Client: A lone tryptophan stands out among the aspartates and small side chains at my site on polyketide cyclase/dehydrase from Jannaschia helgolandensis.

The target sequence is: MRSAWDDRKGTTMWQQTPATPECSRSRCKIIPIGIQATAEKVYDFASVPRNLPVWAPNFAKAVSATENGWVVETEEGPAAIEFAPRNGLGVLDHWGRLPDGAKFFSPMRVVPDGDASVLSFTLFRQDGWDDDRLASDAALVQVDLDQLKAHLST

My starting minibinder is: SEEEEELFKELFEFIKLMEEAMKNLGKMSKEEQKEAYREASKKFFRLVEKIREFASENPDKEAALKLFRAMRKVYKYYRLFRRLLRLSQ

Consultant: That is the target's Trp55. Most of the site is helical, with the nonpolar Ala139, Leu140 and Val143 lying between Asp132 and Asp146. The binder faces it with its second and third helices. All structures and changes in binding described here come from computation, and no measurement has confirmed them.

Client: What about S41K? The binder's Ser41, on helix 2, only grazes the target's Asp132.

Consultant: This mutant is predicted to bind far better and becomes the baseline. Lys41 also only grazes Asp132, and the binder's Arg72 loses its salt bridge to the target's Glu75. A positive charge near an aspartate may help, but the contacts do not explain so large a gain.

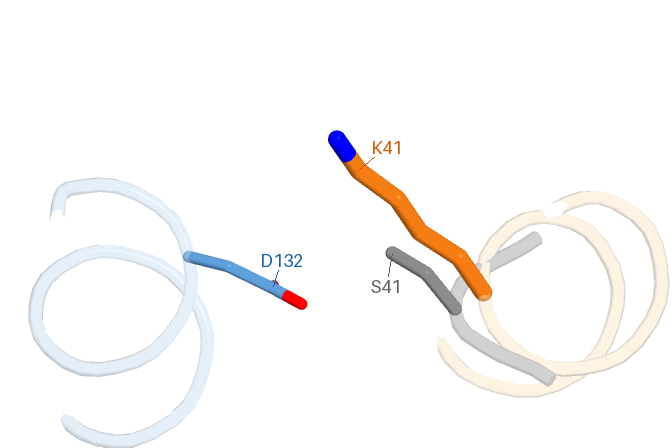
S41K beside the target's Asp132, with the old side chain gray, the new one orange and target residues blue. Each close-up shows one of several predicted models, with close polar atoms joined by dashes; the text counts only contacts that most of the models share.

Client: And R72N, on helix 3? In this baseline the binder's Arg72 rests against the target's Asn58 and Lys61.

Consultant: Predicted binding is far worse. Asn72 reaches only Asn58. Farther off, the binder's Lys41 gains a salt bridge to the target's Asp132, while its Tyr78 and Arg82 lose their bonds to that residue. Asparagine is probably too short to cover this loop, so Arg72 stays.

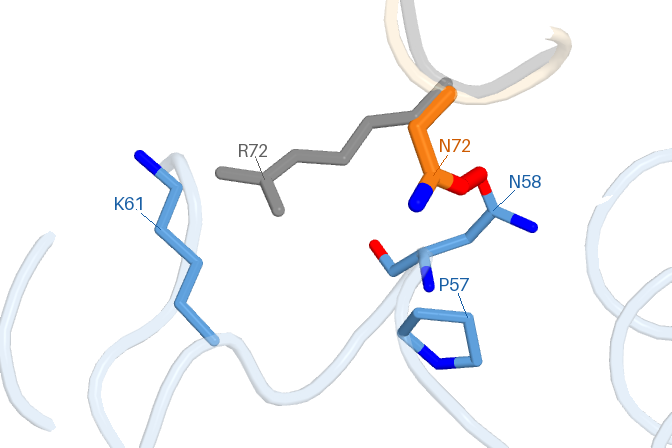
R72N with the target's Pro57, Asn58 and Lys61.

Client: How about L84A? The binder's Leu84, on helix 3, has no lasting contact with the target.

Consultant: The mutant is predicted to bind better, and Ala84 joins Lys41 in the baseline. The alanine makes no lasting contact either. Any effect is presumably indirect, perhaps through how the binder's helices settle together.

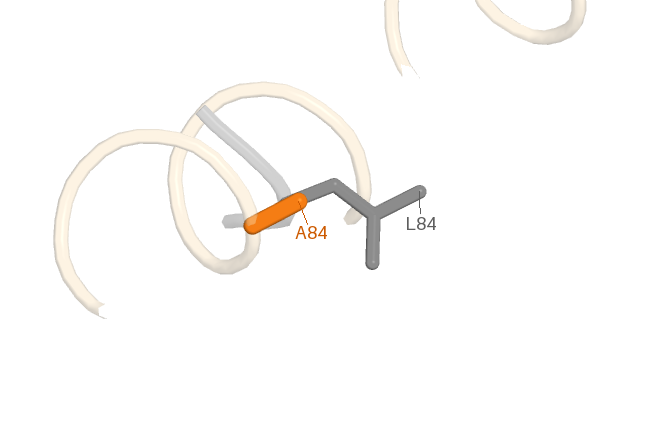
L84A, with no target residue near enough to be drawn.

Client: What does R72N do on this baseline? Arg72 now hydrogen-bonds to the target's Pro57 backbone, bonds to Asn58 through its own backbone, touches Lys61 and forms a salt bridge with Glu75.

Consultant: It is predicted to bind worse. Asn72 touches and hydrogen-bonds to Asn58 but gives up the other partners, while contacts elsewhere rearrange. A short, neutral amide seems unable to replace arginine's reach and charge.

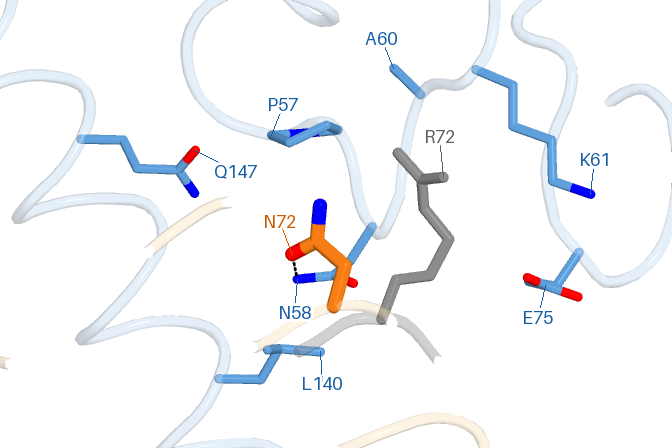
R72N amid target residues including Pro57, Asn58, Lys61 and Glu75.

Client: Take F68E with Y78R, both on helix 3. The binder's Phe68 lies against the target's Val143, Asp146 and Gln147, with a backbone hydrogen bond to Asn58. Its Tyr78 touches and hydrogen-bonds to Asp132.

Consultant: The pair is predicted to bind far worse and is dropped. No reliable bound arrangement emerges, so I cannot describe new contacts. Glutamate would replace a nonpolar ring with a negative charge near the target's aspartates, a plausible problem, but neither mutation appears alone.

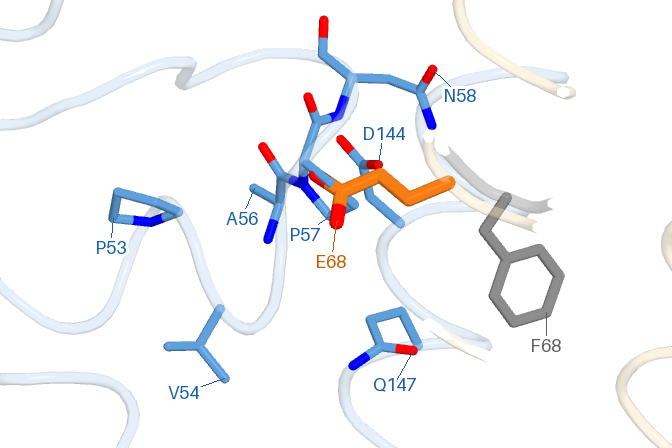
F68E laid onto the earlier design's pose, near the target's Asn58, Asp144 and Gln147.

Client: What about R52Q, on helix 2? The binder's Arg52 runs along the target's Gln142 and Val143 and forms a salt bridge with Asp146.

Consultant: The prediction is for far worse binding. Gln52 hydrogen-bonds to Asp146, but the packing and charge pairing go, and the binder's Lys41 slips off Asp132. A neutral hydrogen bond appears to be a poor substitute here.

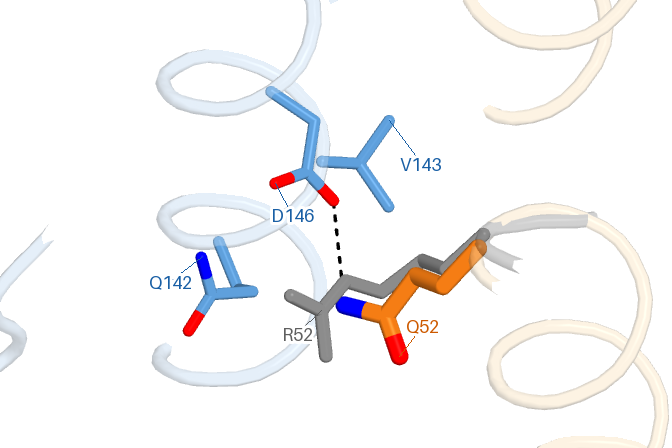
R52Q with the target's Gln142, Val143 and Asp146.

Client: And R52H, replacing that same bridging arginine?

Consultant: This mutant is also predicted to bind far worse. His52 packs against the target's Gln142 and Asp146 and hydrogen-bonds to the latter, while the binder's Phe44 loses touch with Leu140. Histidine is shorter and mostly uncharged at neutral pH, which suggests that keeping some packing cannot make up for the salt bridge.

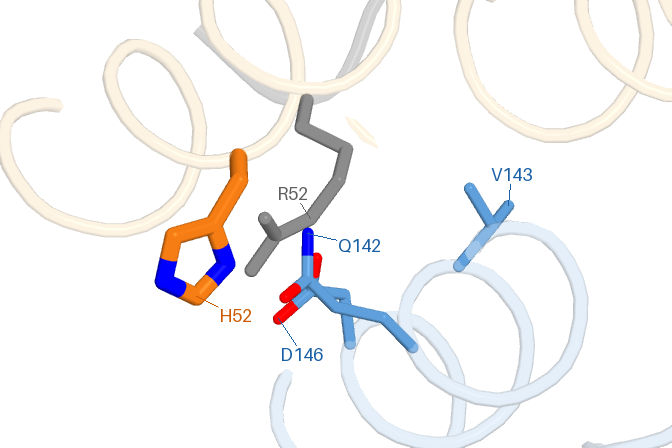
R52H with the target's Gln142, Val143 and Asp146.

Client: What if the arginine becomes tyrosine, R52Y?

Consultant: Far worse binding is predicted, with no trustworthy placement on the target. Like glutamine and histidine, tyrosine can donate a hydrogen bond but lacks a flexible, positively charged arm, which is probably what the target's Asp146 favors. The baseline keeps Arg52.

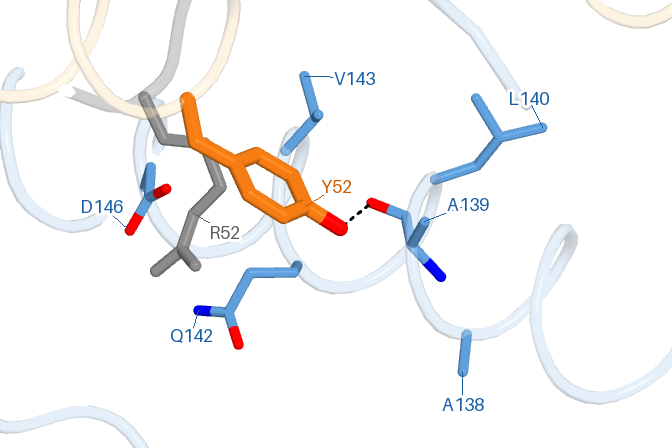
R52Y near the target's Ala139, Gln142, Val143 and Asp146.

Client: How about M71F with R82Q, on helix 3? The binder's Met71 brushes the target's Asn58 and Leu140, and its Arg82 forms salt bridges with Asp130 and Asp132.

Consultant: Together they are predicted to bind better, and both enter the baseline. Phe71 packs against the target's Val143, Gln82 hydrogen-bonds to Ser136, and the binder shifts. Its Lys41 now pairs with Asp132, its Arg72 bonds to the Trp55 backbone, and its Phe44 trades Leu140 for Ala139. The ring may cover the nonpolar patch more fully, and Lys41 may make up for the lost charge, but I cannot divide the credit between the mutations.

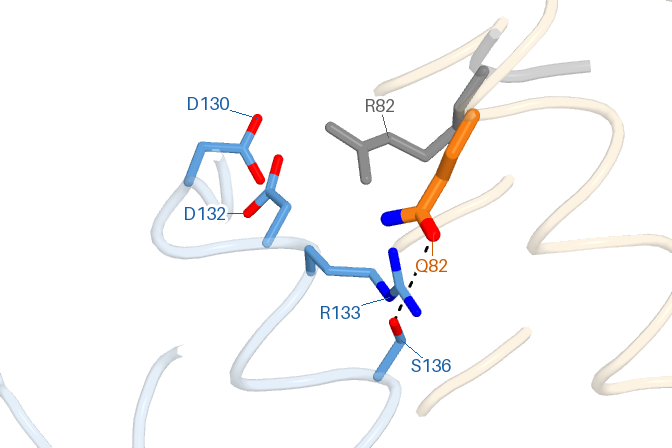
R82Q with the target's Asp130, Asp132, Arg133 and Ser136.

Client: Consider Y75L with R79K, on the same helix. The binder's Tyr75 lies on the target's Ser136 and Leu140 and hydrogen-bonds to Asp137. Its Arg79 touches Arg133, a like charge.

Consultant: This mutant is predicted to bind far worse and is set aside. Leu75 keeps only Leu140. Lys79 gains a salt bridge to Asp137 but stays near Arg133, which the binder's Arg86 now approaches too. Its Arg72 also loses bonds to the target's Trp55, Asn58 and Asp144. Losing tyrosine's ring and hydroxyl may be the cost, though the lysine could contribute.

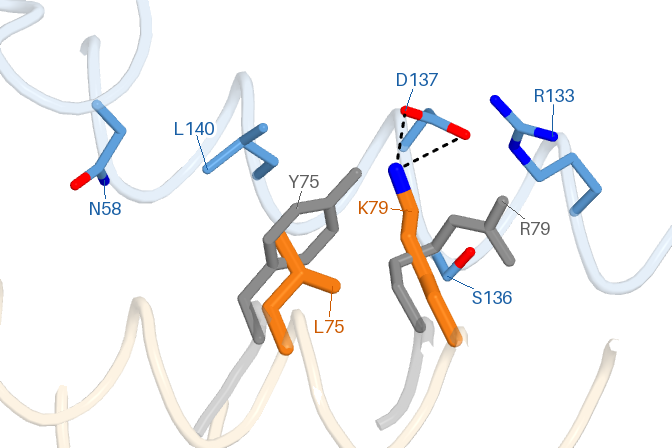
Y75L and R79K with the target's Arg133, Ser136, Asp137 and Leu140.

Client: What about L17E? The binder's Leu17 is on helix 1 and makes no regular contact with the target.

Consultant: Predicted binding is about the same, so the baseline stands. Glu17 also stays clear of the target, which probably explains why the added charge matters little.

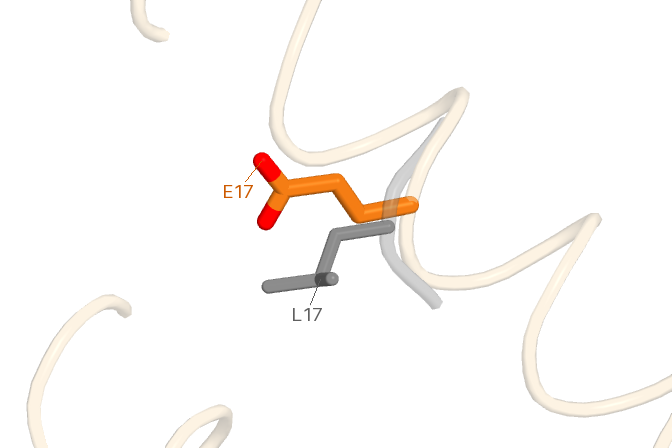
L17E, with no target residue within drawing range.

Client: And R52Y with R79A? The binder's Arg52 now packs against the target's Gln142 and Asp146, keeping its salt bridge, while Arg79 still touches Arg133.

Consultant: They are predicted to bind far worse, and the complex has no dependable pose. R52Y did much the same alone on an earlier baseline, so it is the likely cause. Whether removing the like charge at position 79 helps remains unknown.

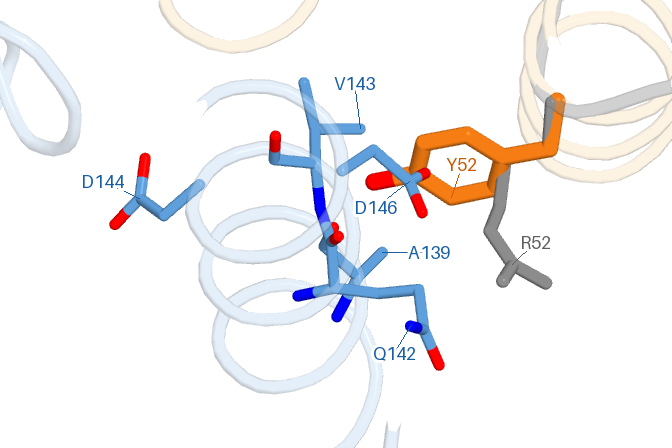
R52Y laid onto the earlier design's pose, near the target's Gln142, Val143 and Asp146.

Client: How does R86K fare? The binder's Arg86, near the end of helix 3, forms a salt bridge with the target's Asp130.

Consultant: There is essentially no change in predicted binding, and Arg86 stays. Lys86 hydrogen-bonds to the target's Gly128 backbone instead. At this edge of the site, one polar contact seems about as useful as another.

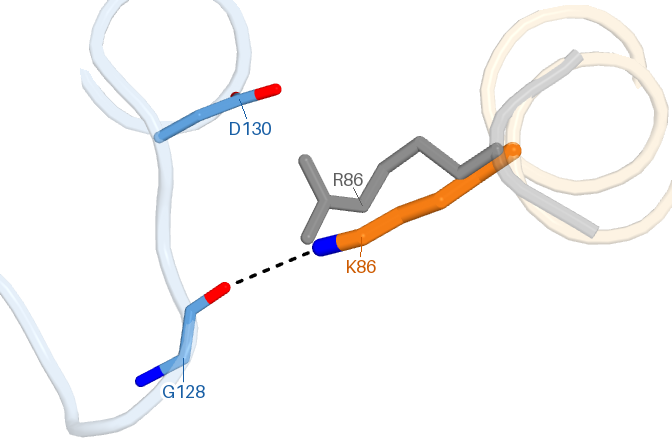
R86K with the target's Gly128 and Asp130.

Client: What about K76R? The binder's Lys76, on helix 3, forms a salt bridge with the target's Glu75.

Consultant: The mutant is predicted to bind about as well as the baseline and is not adopted. Arg76 rests against Glu75 without the salt bridge. The positive charge remains nearby, which may be all this position needs.

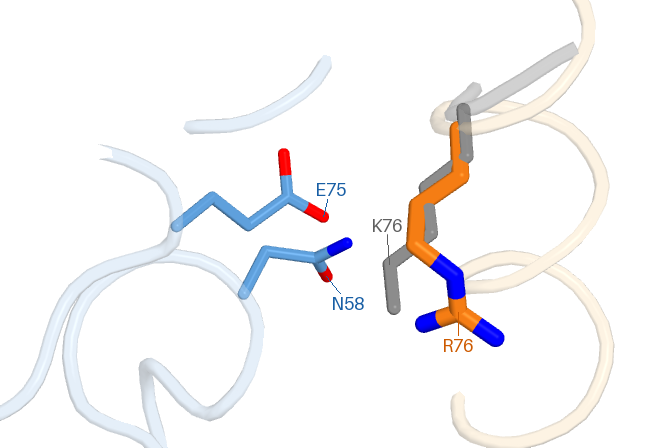
K76R with the target's Asn58 and Glu75.

Client: And K61L? The binder's own Lys61, early in helix 3, hydrogen-bonds to the backbone of the target's Ser153.

Consultant: That is predicted to bind far worse. Leu61 packs against the target's His151, but the binder's Phe44 leaves Ala139 and its Arg72 loses hydrogen bonds to Trp55 and Asn58. Leucine's side chain cannot donate a hydrogen bond, so an anchor that helps position the helix may be lost.

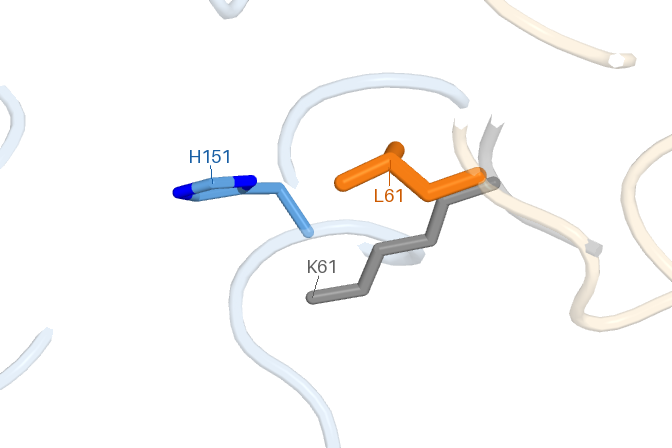
K61L, with the old binder laid onto the new pose, beside the target's His151.

Client: What about K61L with R72N? Lys61 has that same bond to Ser153. Arg72 packs against the target's Pro57 and Asn58, hydrogen-bonds to Asn58, Gln147 and the Trp55 backbone, and forms a salt bridge with Asp144.

Consultant: The combination is predicted to bind worse and is not kept. Leu61 rests on the target's Ala150, and Asn72 holds only Asn58. Both swaps give up long polar reach, which probably accounts for the loss. The drop is smaller than with K61L alone, and the contacts do not say why.

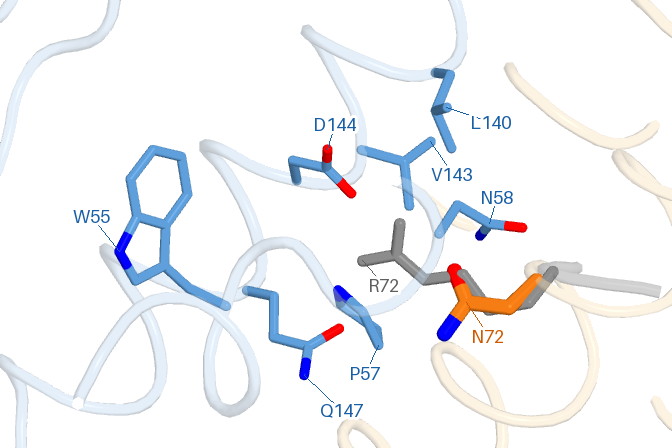
R72N among target residues including Trp55, Pro57, Asn58, Asp144 and Gln147.

Client: Which design comes out best?

Consultant: The one carrying S41K, M71F, R82Q and L84A. It is predicted to bind far better than the start, with a confidently modelled interface.

Its sequence is: SEEEEELFKELFEFIKLMEEAMKNLGKMSKEEQKEAYREAKKKFFRLVEKIREFASENPDKEAALKLFRAFRKVYKYYRLFQRALRLSQ

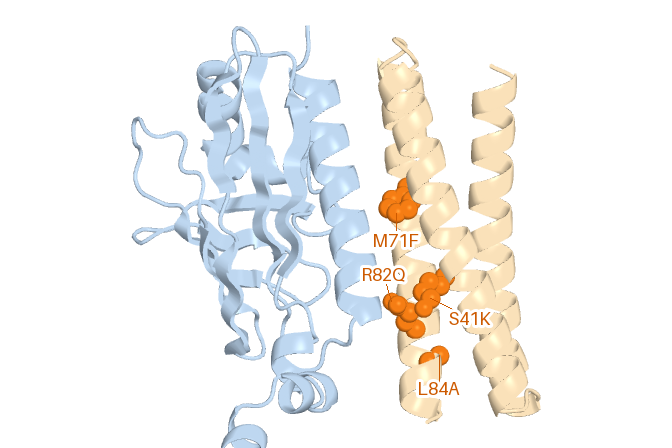
The final complex, with the target pale blue, the binder pale orange and side chains that differ from the start as orange spheres.

Client: So what does this target want from a binder?

Consultant: The predictions favor an aromatic center ringed by long, positively charged side chains. The binder's Phe44, Phe45, Phe68 and Phe71 cover the target's surface around Ala139 and Val143, and its Tyr75 combines packing on Leu140 with a hydrogen bond to Asp137. The evidence for these rings comes from modelled contacts and paired mutations only.

The clearest preferences are on the rim: binder Arg52 for the target's Asp146, Arg72 for the Trp55 to Asn58 stretch and Asp144, Lys61 for the Ser153 backbone, and Lys41 near Asp132. Binder positions 76 and 86 accept lysine or arginine, and alanine is favored over leucine at 84, away from the interface.

The predictions argue against neutral replacements at binder positions 52, 61 and 72, even ones that keep a hydrogen bond or add packing, and more tentatively against giving up the aromatic rings at 68, 75 and 78.